# Designing a minibinder for a Pseudooceanicola atlanticus histidine kinase

The target is a histidine kinase from Pseudooceanicola atlanticus, possibly a single domain of it.

Target sequence: MLCEDEAIVAMDLQFMLEDLGYDVIGPFADMKSAKAALNDTMPDIAVLDVNLRDGHVFPLADMLMDKGVRLIFHSGHVDGPEINRRYPDAETCMKPIDPARLKTVLPATPA

Starting binder: SRAFGENIFNRTKAAREHPDGADKEYERIIQDLEDYIPYLEGKLDYLIRTGADPKEIYRTASLLIVLRQVLYYVKKGLRDNKRAIRLGLVHNN

The predicted pose of the binder on its target:
Amino acid sequence: MLCEDEAIVAMDLQFMLEDLGYDVIGPFADMKSAKAALNDTMPDIAVLDVNLRDGHVFPLADMLMDKGVRLIFHSGHVDGPEINRRYPDAETCMKPIDPARLKTVLPATPA
Amino acid sequence: SRAFGENIFNRTKAAREHPDGADKEYERIIQDLEDYIPYLEGKLDYLIRTGADPKEIYRTASLLIVLRQVLYYVKKGLRDNKRAIRLGLVHNN
């Protein structure tokens, strides 16, 4: 699952993920549309921006974590300590992300 | 700038969803990116030289990185679409 509110950044991330062999659910600019998609499909991994159009992503991140979804945050510098406190097992990538960094934080290549 | 990015997103998404005759649209998208990137490079240089707000410098630099990566992937998309046309999987316009 990919959540990012800036369209060009979302497209860049979608391209990187697809090039690494992942199927992308999204991109979603808001939590409402992302939550609606969970009624149909549960992702293995969520790549989340901290700030979406309808607020901070943490309510969605909590729901996904409770469902066993692996979390990767795509965030600015100032969010790192709060993310590490809330989600100690989650990976964090600084904006802007490049393909090499994304590859290092992703789990083993999906089937 | 957000408007430009949204425009590129919508056009690229459409070209990927409707590959028949998409090569011309890919080429137009590539040209628009190749025109916009030097404009932003000039803007970034101006912002640095004039000591602008560090947040604005960071946003502009980050956008340049993203657009260069998107340009790479859109060019790859055009190459892949041209190959699909030659293999008879997609029709040329």

Every structure and every statement about binding here comes from prediction, and none has been measured.

## Helix 3 and its partners

Q69->R yields a binder that is predicted to grip the target more firmly than the starting design. In the binder's helix 3, Q69 lies against target D12 and hydrogen-bonds to it and to the backbone of target I97. Arginine keeps the backbone bond, forms a salt bridge with D12 and reaches target M16 and P99. Its positive charge and extra length probably both help. This variant becomes the parent sequence.

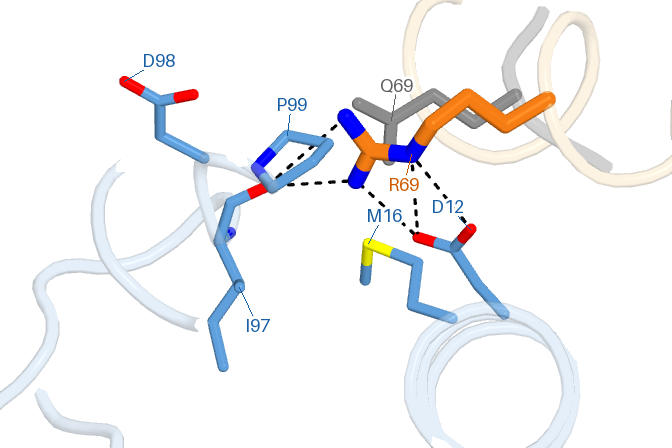
Q69->R beside target D12, M16, I97, D98 and P99, with the old side chain in gray, the new one in orange and target residues in blue. The close-ups each come from a single predicted structure, whose polar contacts are dashed; the text goes by what most predictions agree on, which may be fewer bonds.

With Y73->F, affinity for the target will probably stay put. Either ring on helix 3 rests against target F15, M16 and D19, so the hydroxyl appears dispensable. The parent sequence keeps tyrosine.

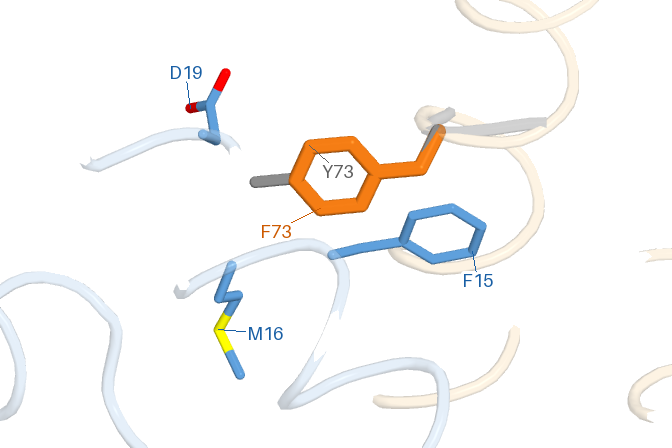
Y73->F with target F15, M16 and D19.

K55->E is a probable wash. Binder K55, on helix 3, has no lasting contact with the target, and glutamate only grazes target H77. The charge reversal seems too peripheral to matter and is not retained.

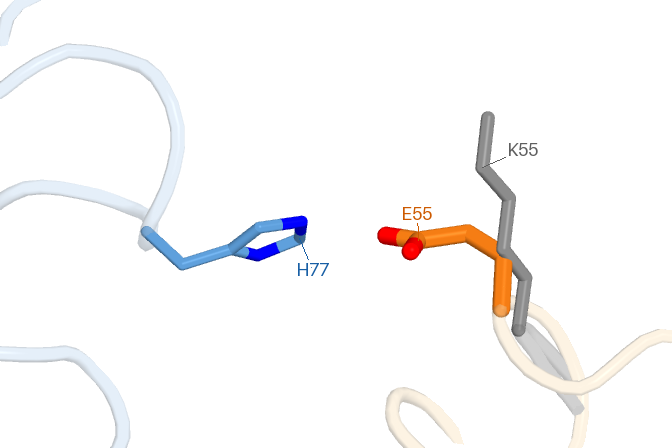
K55->E near target H77.

## Helices 1 and 3 around target I8 to M16

With F9->L + R69->D + V74->M introduced, predicted affinity falls sharply. In the parent sequence, binder F9 on helix 1 covers target A7, M11 and P27, R69 pairs with target D12, and V74 on helix 3 meets target F15. The variant cannot be placed reliably on the target, so its contacts are unknown. Aspartate facing D12 would turn attraction into repulsion, but the three replacements cannot be separated here. None is kept.

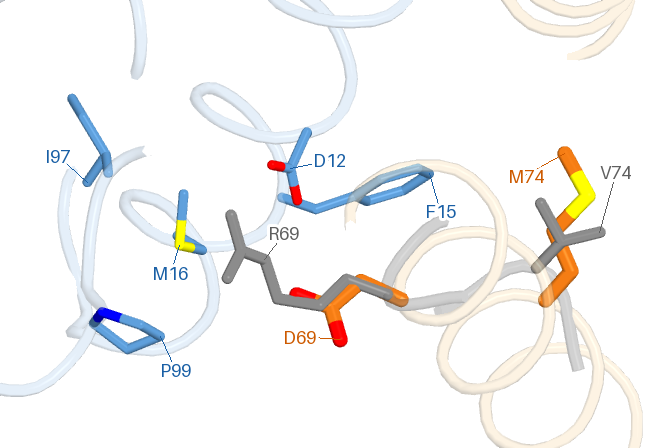
R69->D and V74->M overlaid on the parent's pose, with target D12, F15, M16, I97 and P99.

For I8->F, modelled affinity is much worse, and isoleucine stays. Binder I8, on helix 1, sits against the target's own I8. Phenylalanine keeps that contact and adds target M11, but binder V70 loses target I8 and binder R2 loses target E6. The bulky ring may push neighboring side chains off the target, so an added contact need not mean a better fit.

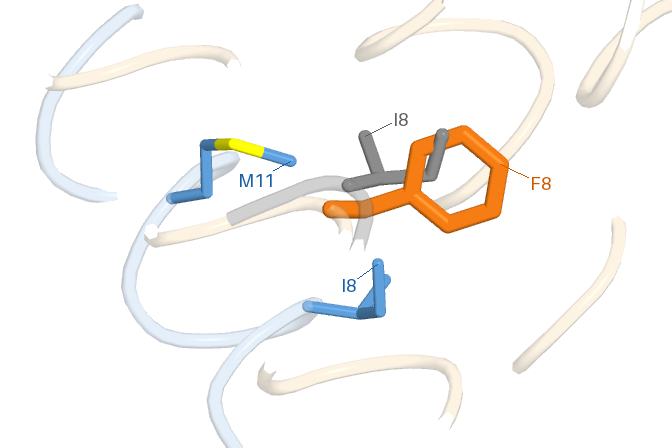
Binder I8->F against target I8 and M11.

E6->D + K55->E + Y73->F yields a binder expected to hold the target about as firmly as the parent sequence, which stands. Binder E6, on helix 1, touches target A7 and forms a salt bridge with target R53. The shorter aspartate loses the bridge and only skims A7, while E55 and F73 behave as they do alone. The bridge appears to contribute little.

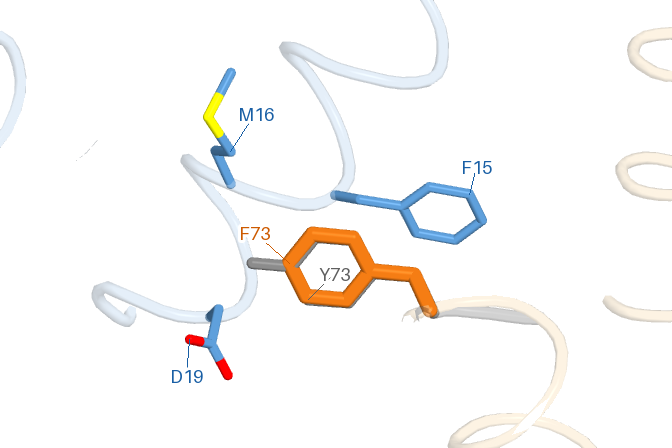
Y73->F in this variant, with target F15, M16 and D19.

With F9->L alone, affinity will probably decrease, so F9 is retained. Leucine still meets target A7 and M11 but falls short of P27. Binder I8 picks up target M11, while binder V70 and R2 lose target I8 and E6, respectively. A broad aromatic ring seems to span this surface better. The drop is smaller than with F9->L + R69->D + V74->M, suggesting that at least one of the other two replacements adds harm.

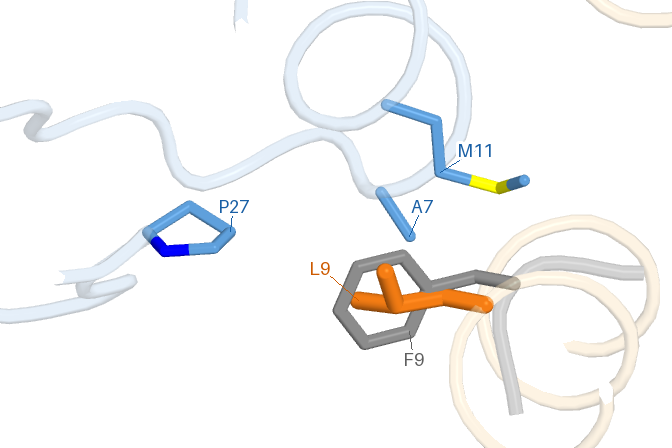
F9->L with target A7, M11 and P27.

R69->Y is a probable severe impairment and is discarded. No dependable bound arrangement emerges, so the explanation rests on what is removed. Tyrosine cannot form a salt bridge with target D12, and its rigid ring may fit poorly where the flexible arginine runs past M16 and P99 to bond with the I97 backbone. Size alone does not seem to satisfy this site.

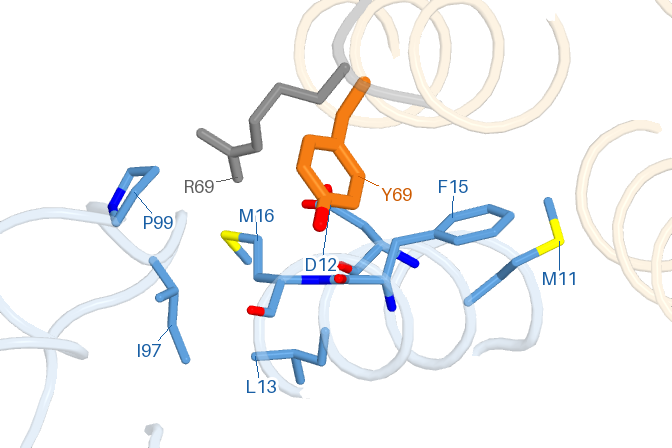
R69->Y overlaid on the parent's pose, with target M11, D12, L13, F15, M16, I97 and P99.

## The beginning of helix 1

With G5->F introduced, computed affinity holds steady. Binder G5 only brushes target A7 and I8, whereas phenylalanine leans on target I8. Binder I8 shifts from target I8 to M11, and binder R2 and E6 lose their packing against target E6 and A7, respectively. The ring seems to trade one set of contacts for another, and it is not carried forward.

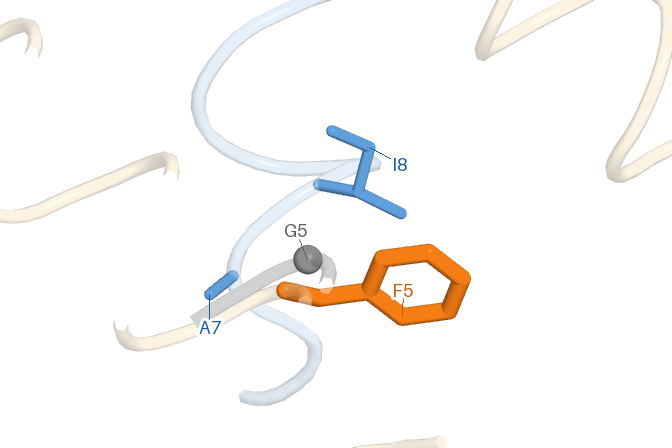
G5->F beside target A7 and I8.

For E6->F, predicted affinity is maintained. Phenylalanine preserves the contact with target A7 and gives up the salt bridge to target R53. This again suggests that the bridge is optional, perhaps because charges at an interface's rim are nearly as well served by water. The parent sequence is unchanged.

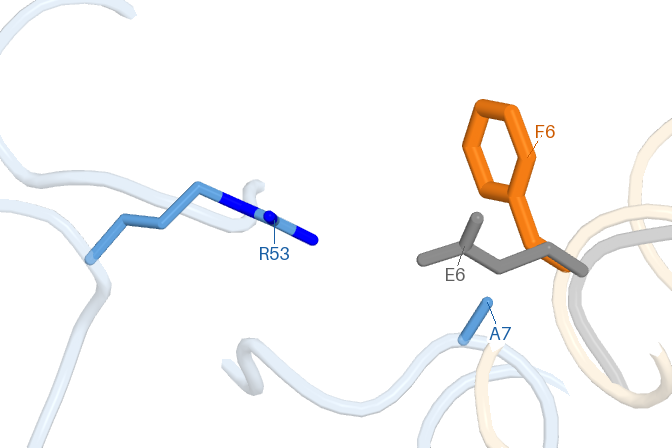
E6->F with target A7 and R53.

## The K95–P96 loop and the periphery

Y58->W yields a binder predicted to grip the target about as firmly as the parent sequence. Y58, on helix 3, hydrogen-bonds to the backbone of target K95. Tryptophan instead lies against target K95 and P96, so broader packing plausibly makes up for the lost bond. Tyrosine remains.

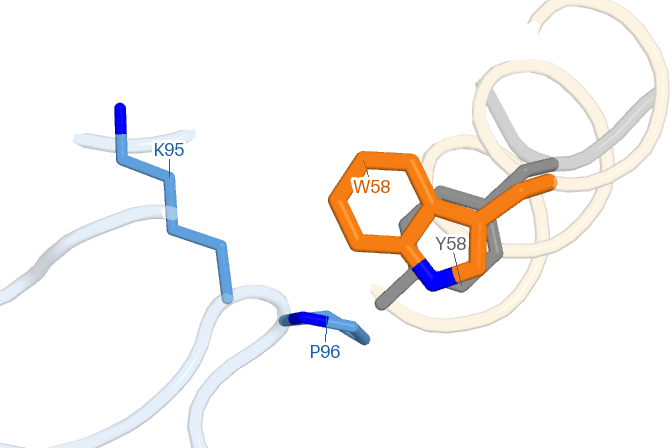
Y58->W against target K95 and P96.

With D20->G, affinity will probably be unchanged. This binder loop position makes no persistent target contact as either residue, which fits the lack of effect. The replacement is set aside.

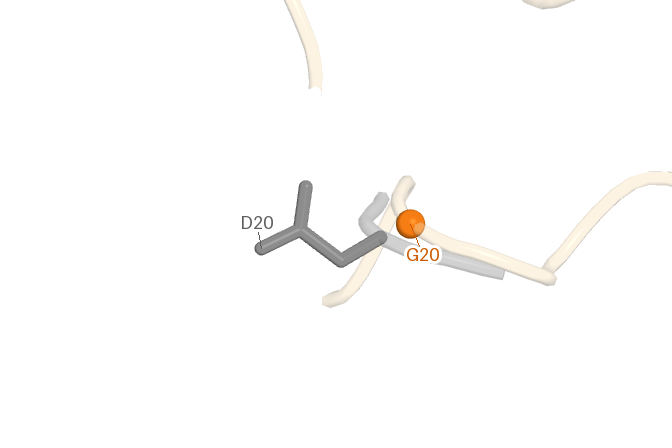
D20->G, with no target residue near enough to be drawn.

E6->D + Q31->E + Y73->F is a probable wash and is not adopted. Binder position 31, on helix 2, stays clear of the target before and after. D6 again loses the bridge to target R53, and F73 preserves the contacts with target F15, M16 and D19.

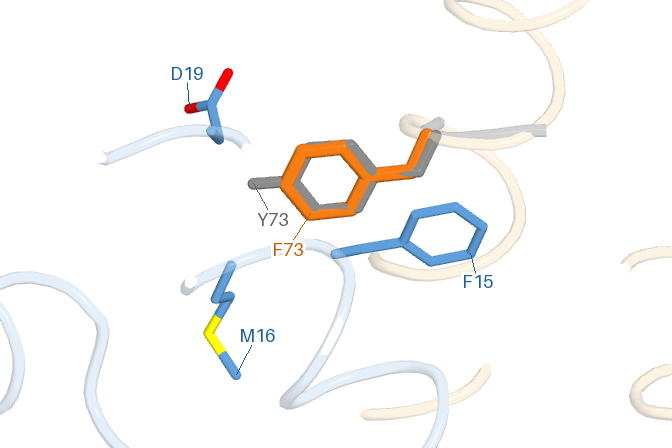
Y73->F in this combination, beside target F15, M16 and D19.

## The surface from target D5 to M11 and its flanks

With F9->Y introduced, modelled affinity stays level, and the parent sequence keeps phenylalanine. Tyrosine spans the same target residues, A7, M11 and P27. Taken with the leucine result, this suggests that the position needs a ring's reach and tolerates a hydroxyl.

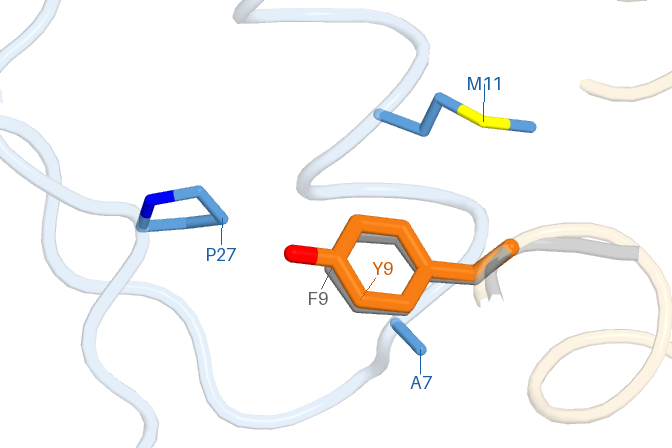
F9->Y with target A7, M11 and P27.

For R2->S + E6->D + L67->I, predicted affinity improves, and this variant becomes the parent sequence. In the binder's opening loop, serine gives up R2's salt bridge with target D5 and its contact with target E6. D6 loses the bridge to target R53. On helix 3, I67 meets target I8 as leucine does, and binder I8 gains target M11.

The contacts do not clearly explain the gain. In the starting design R2 lies near the like-charged target R53, so removing it may relieve repulsion, or isoleucine may fit the hydrophobic cluster better. E6->D is neutral in earlier combinations, but no variant isolates any of the three.

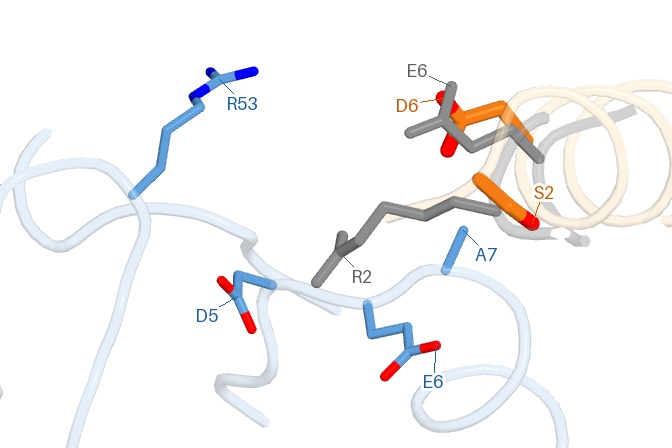
E6->D and R2->S with target D5, E6, A7 and R53.

I8->P + S62->A + L63->T yields a binder expected to hold the target far less firmly, and it is dropped. In the parent sequence, binder I8 meets target I8 and M11. On helix 3, S62 touches target P96 and L63 grazes target E6 and I8. The variant has no trustworthy modelled placement. Proline lacks the backbone hydrogen-bond donor a helix needs and could distort helix 1, although the other replacements may share responsibility.

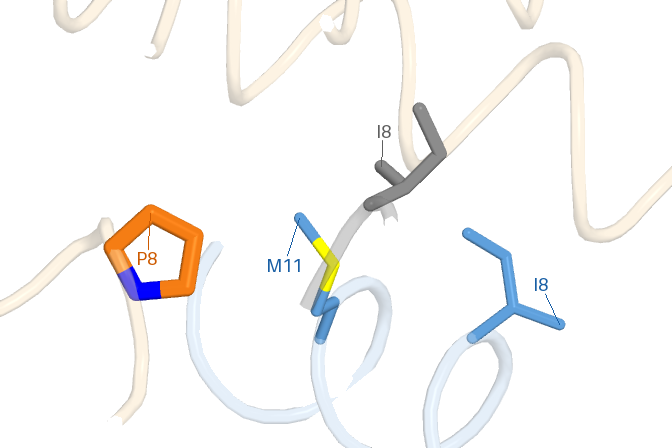
Binder I8->P overlaid on the parent's pose, with target I8 and M11.

With I8->L + S62->M + K76->Y, affinity will probably decrease steeply, so the parent sequence stands. Binder L8 still meets target I8 and M11, and M62 still meets target P96. Y76, on helix 3, loses lysine's faint contact with target D19. Binder L63 and V66 gain target I8 and V9, respectively, but R69 loses target M16 and P99, and V70 loses target I8. Helix 3 may be sitting differently, though no single replacement can be blamed.

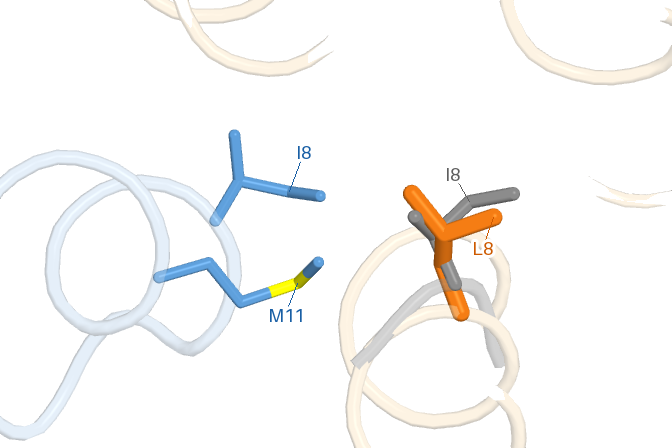
Binder I8->L against target I8 and M11.

G5->M + Y58->A + I65->H is a probable major impairment and is not kept. Binder M5 reaches target I8, while binder I8 loses that contact, much as in the neutral G5->F variant. A58 gives up both the hydrogen bond to the target K95 backbone and the contact with P96. H65, on helix 3, loses isoleucine's light touch on P96. A weaker hold on this target loop is a plausible cause, but these replacements are not tested separately.

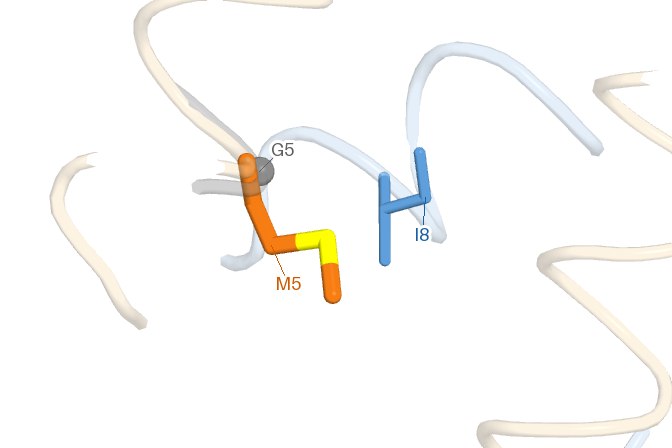
G5->M beside target I8.

## What this target favors

The best design carries R2->S + E6->D + L67->I + Q69->R. It is predicted to bind far better than the starting design, and its interface is modelled with confidence.

Final binder: SSAFGDNIFNRTKAAREHPDGADKEYERIIQDLEDYIPYLEGKLDYLIRTGADPKEIYRTASLLIVIRRVLYYVKKGLRDNKRAIRLGLVHNN

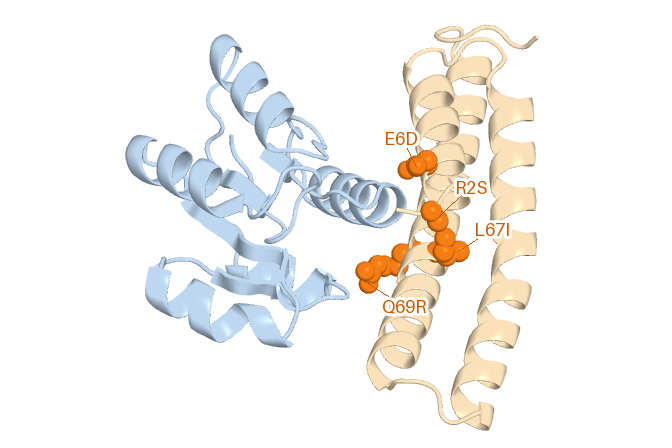
The final complex, with the target in pale blue, the binder in pale orange and side chains that differ from the start as orange spheres.

The predictions favor arginine at binder position 69, where it pairs with target D12, bonds to the I97 backbone and lies against M16 and P99. They also favor aromatic rings at three binder positions: phenylalanine or tyrosine at 9 to span target A7, M11 and P27, either of these at 73 over F15, M16 and D19, and tyrosine or tryptophan at 58 against the K95–P96 loop.

Around target I8, the models favor a close-fitting aliphatic cluster of binder I8, V66, I67 and V70. Each variant seen to lose V70's contact with target I8 has lower predicted affinity. Binder R16 and V74 also meet target F15, and R16 pairs with target E18, but neither is tested alone.

The predictions argue against tyrosine at binder position 69, phenylalanine at 8 and leucine at 9. Aspartate at 69, proline at 8 and alanine at 58 are also suspect, though they appear only in combinations. The salt bridges to target D5 and R53 look expendable, and the replacements tried at binder positions 20, 31 and 55 make little predicted difference.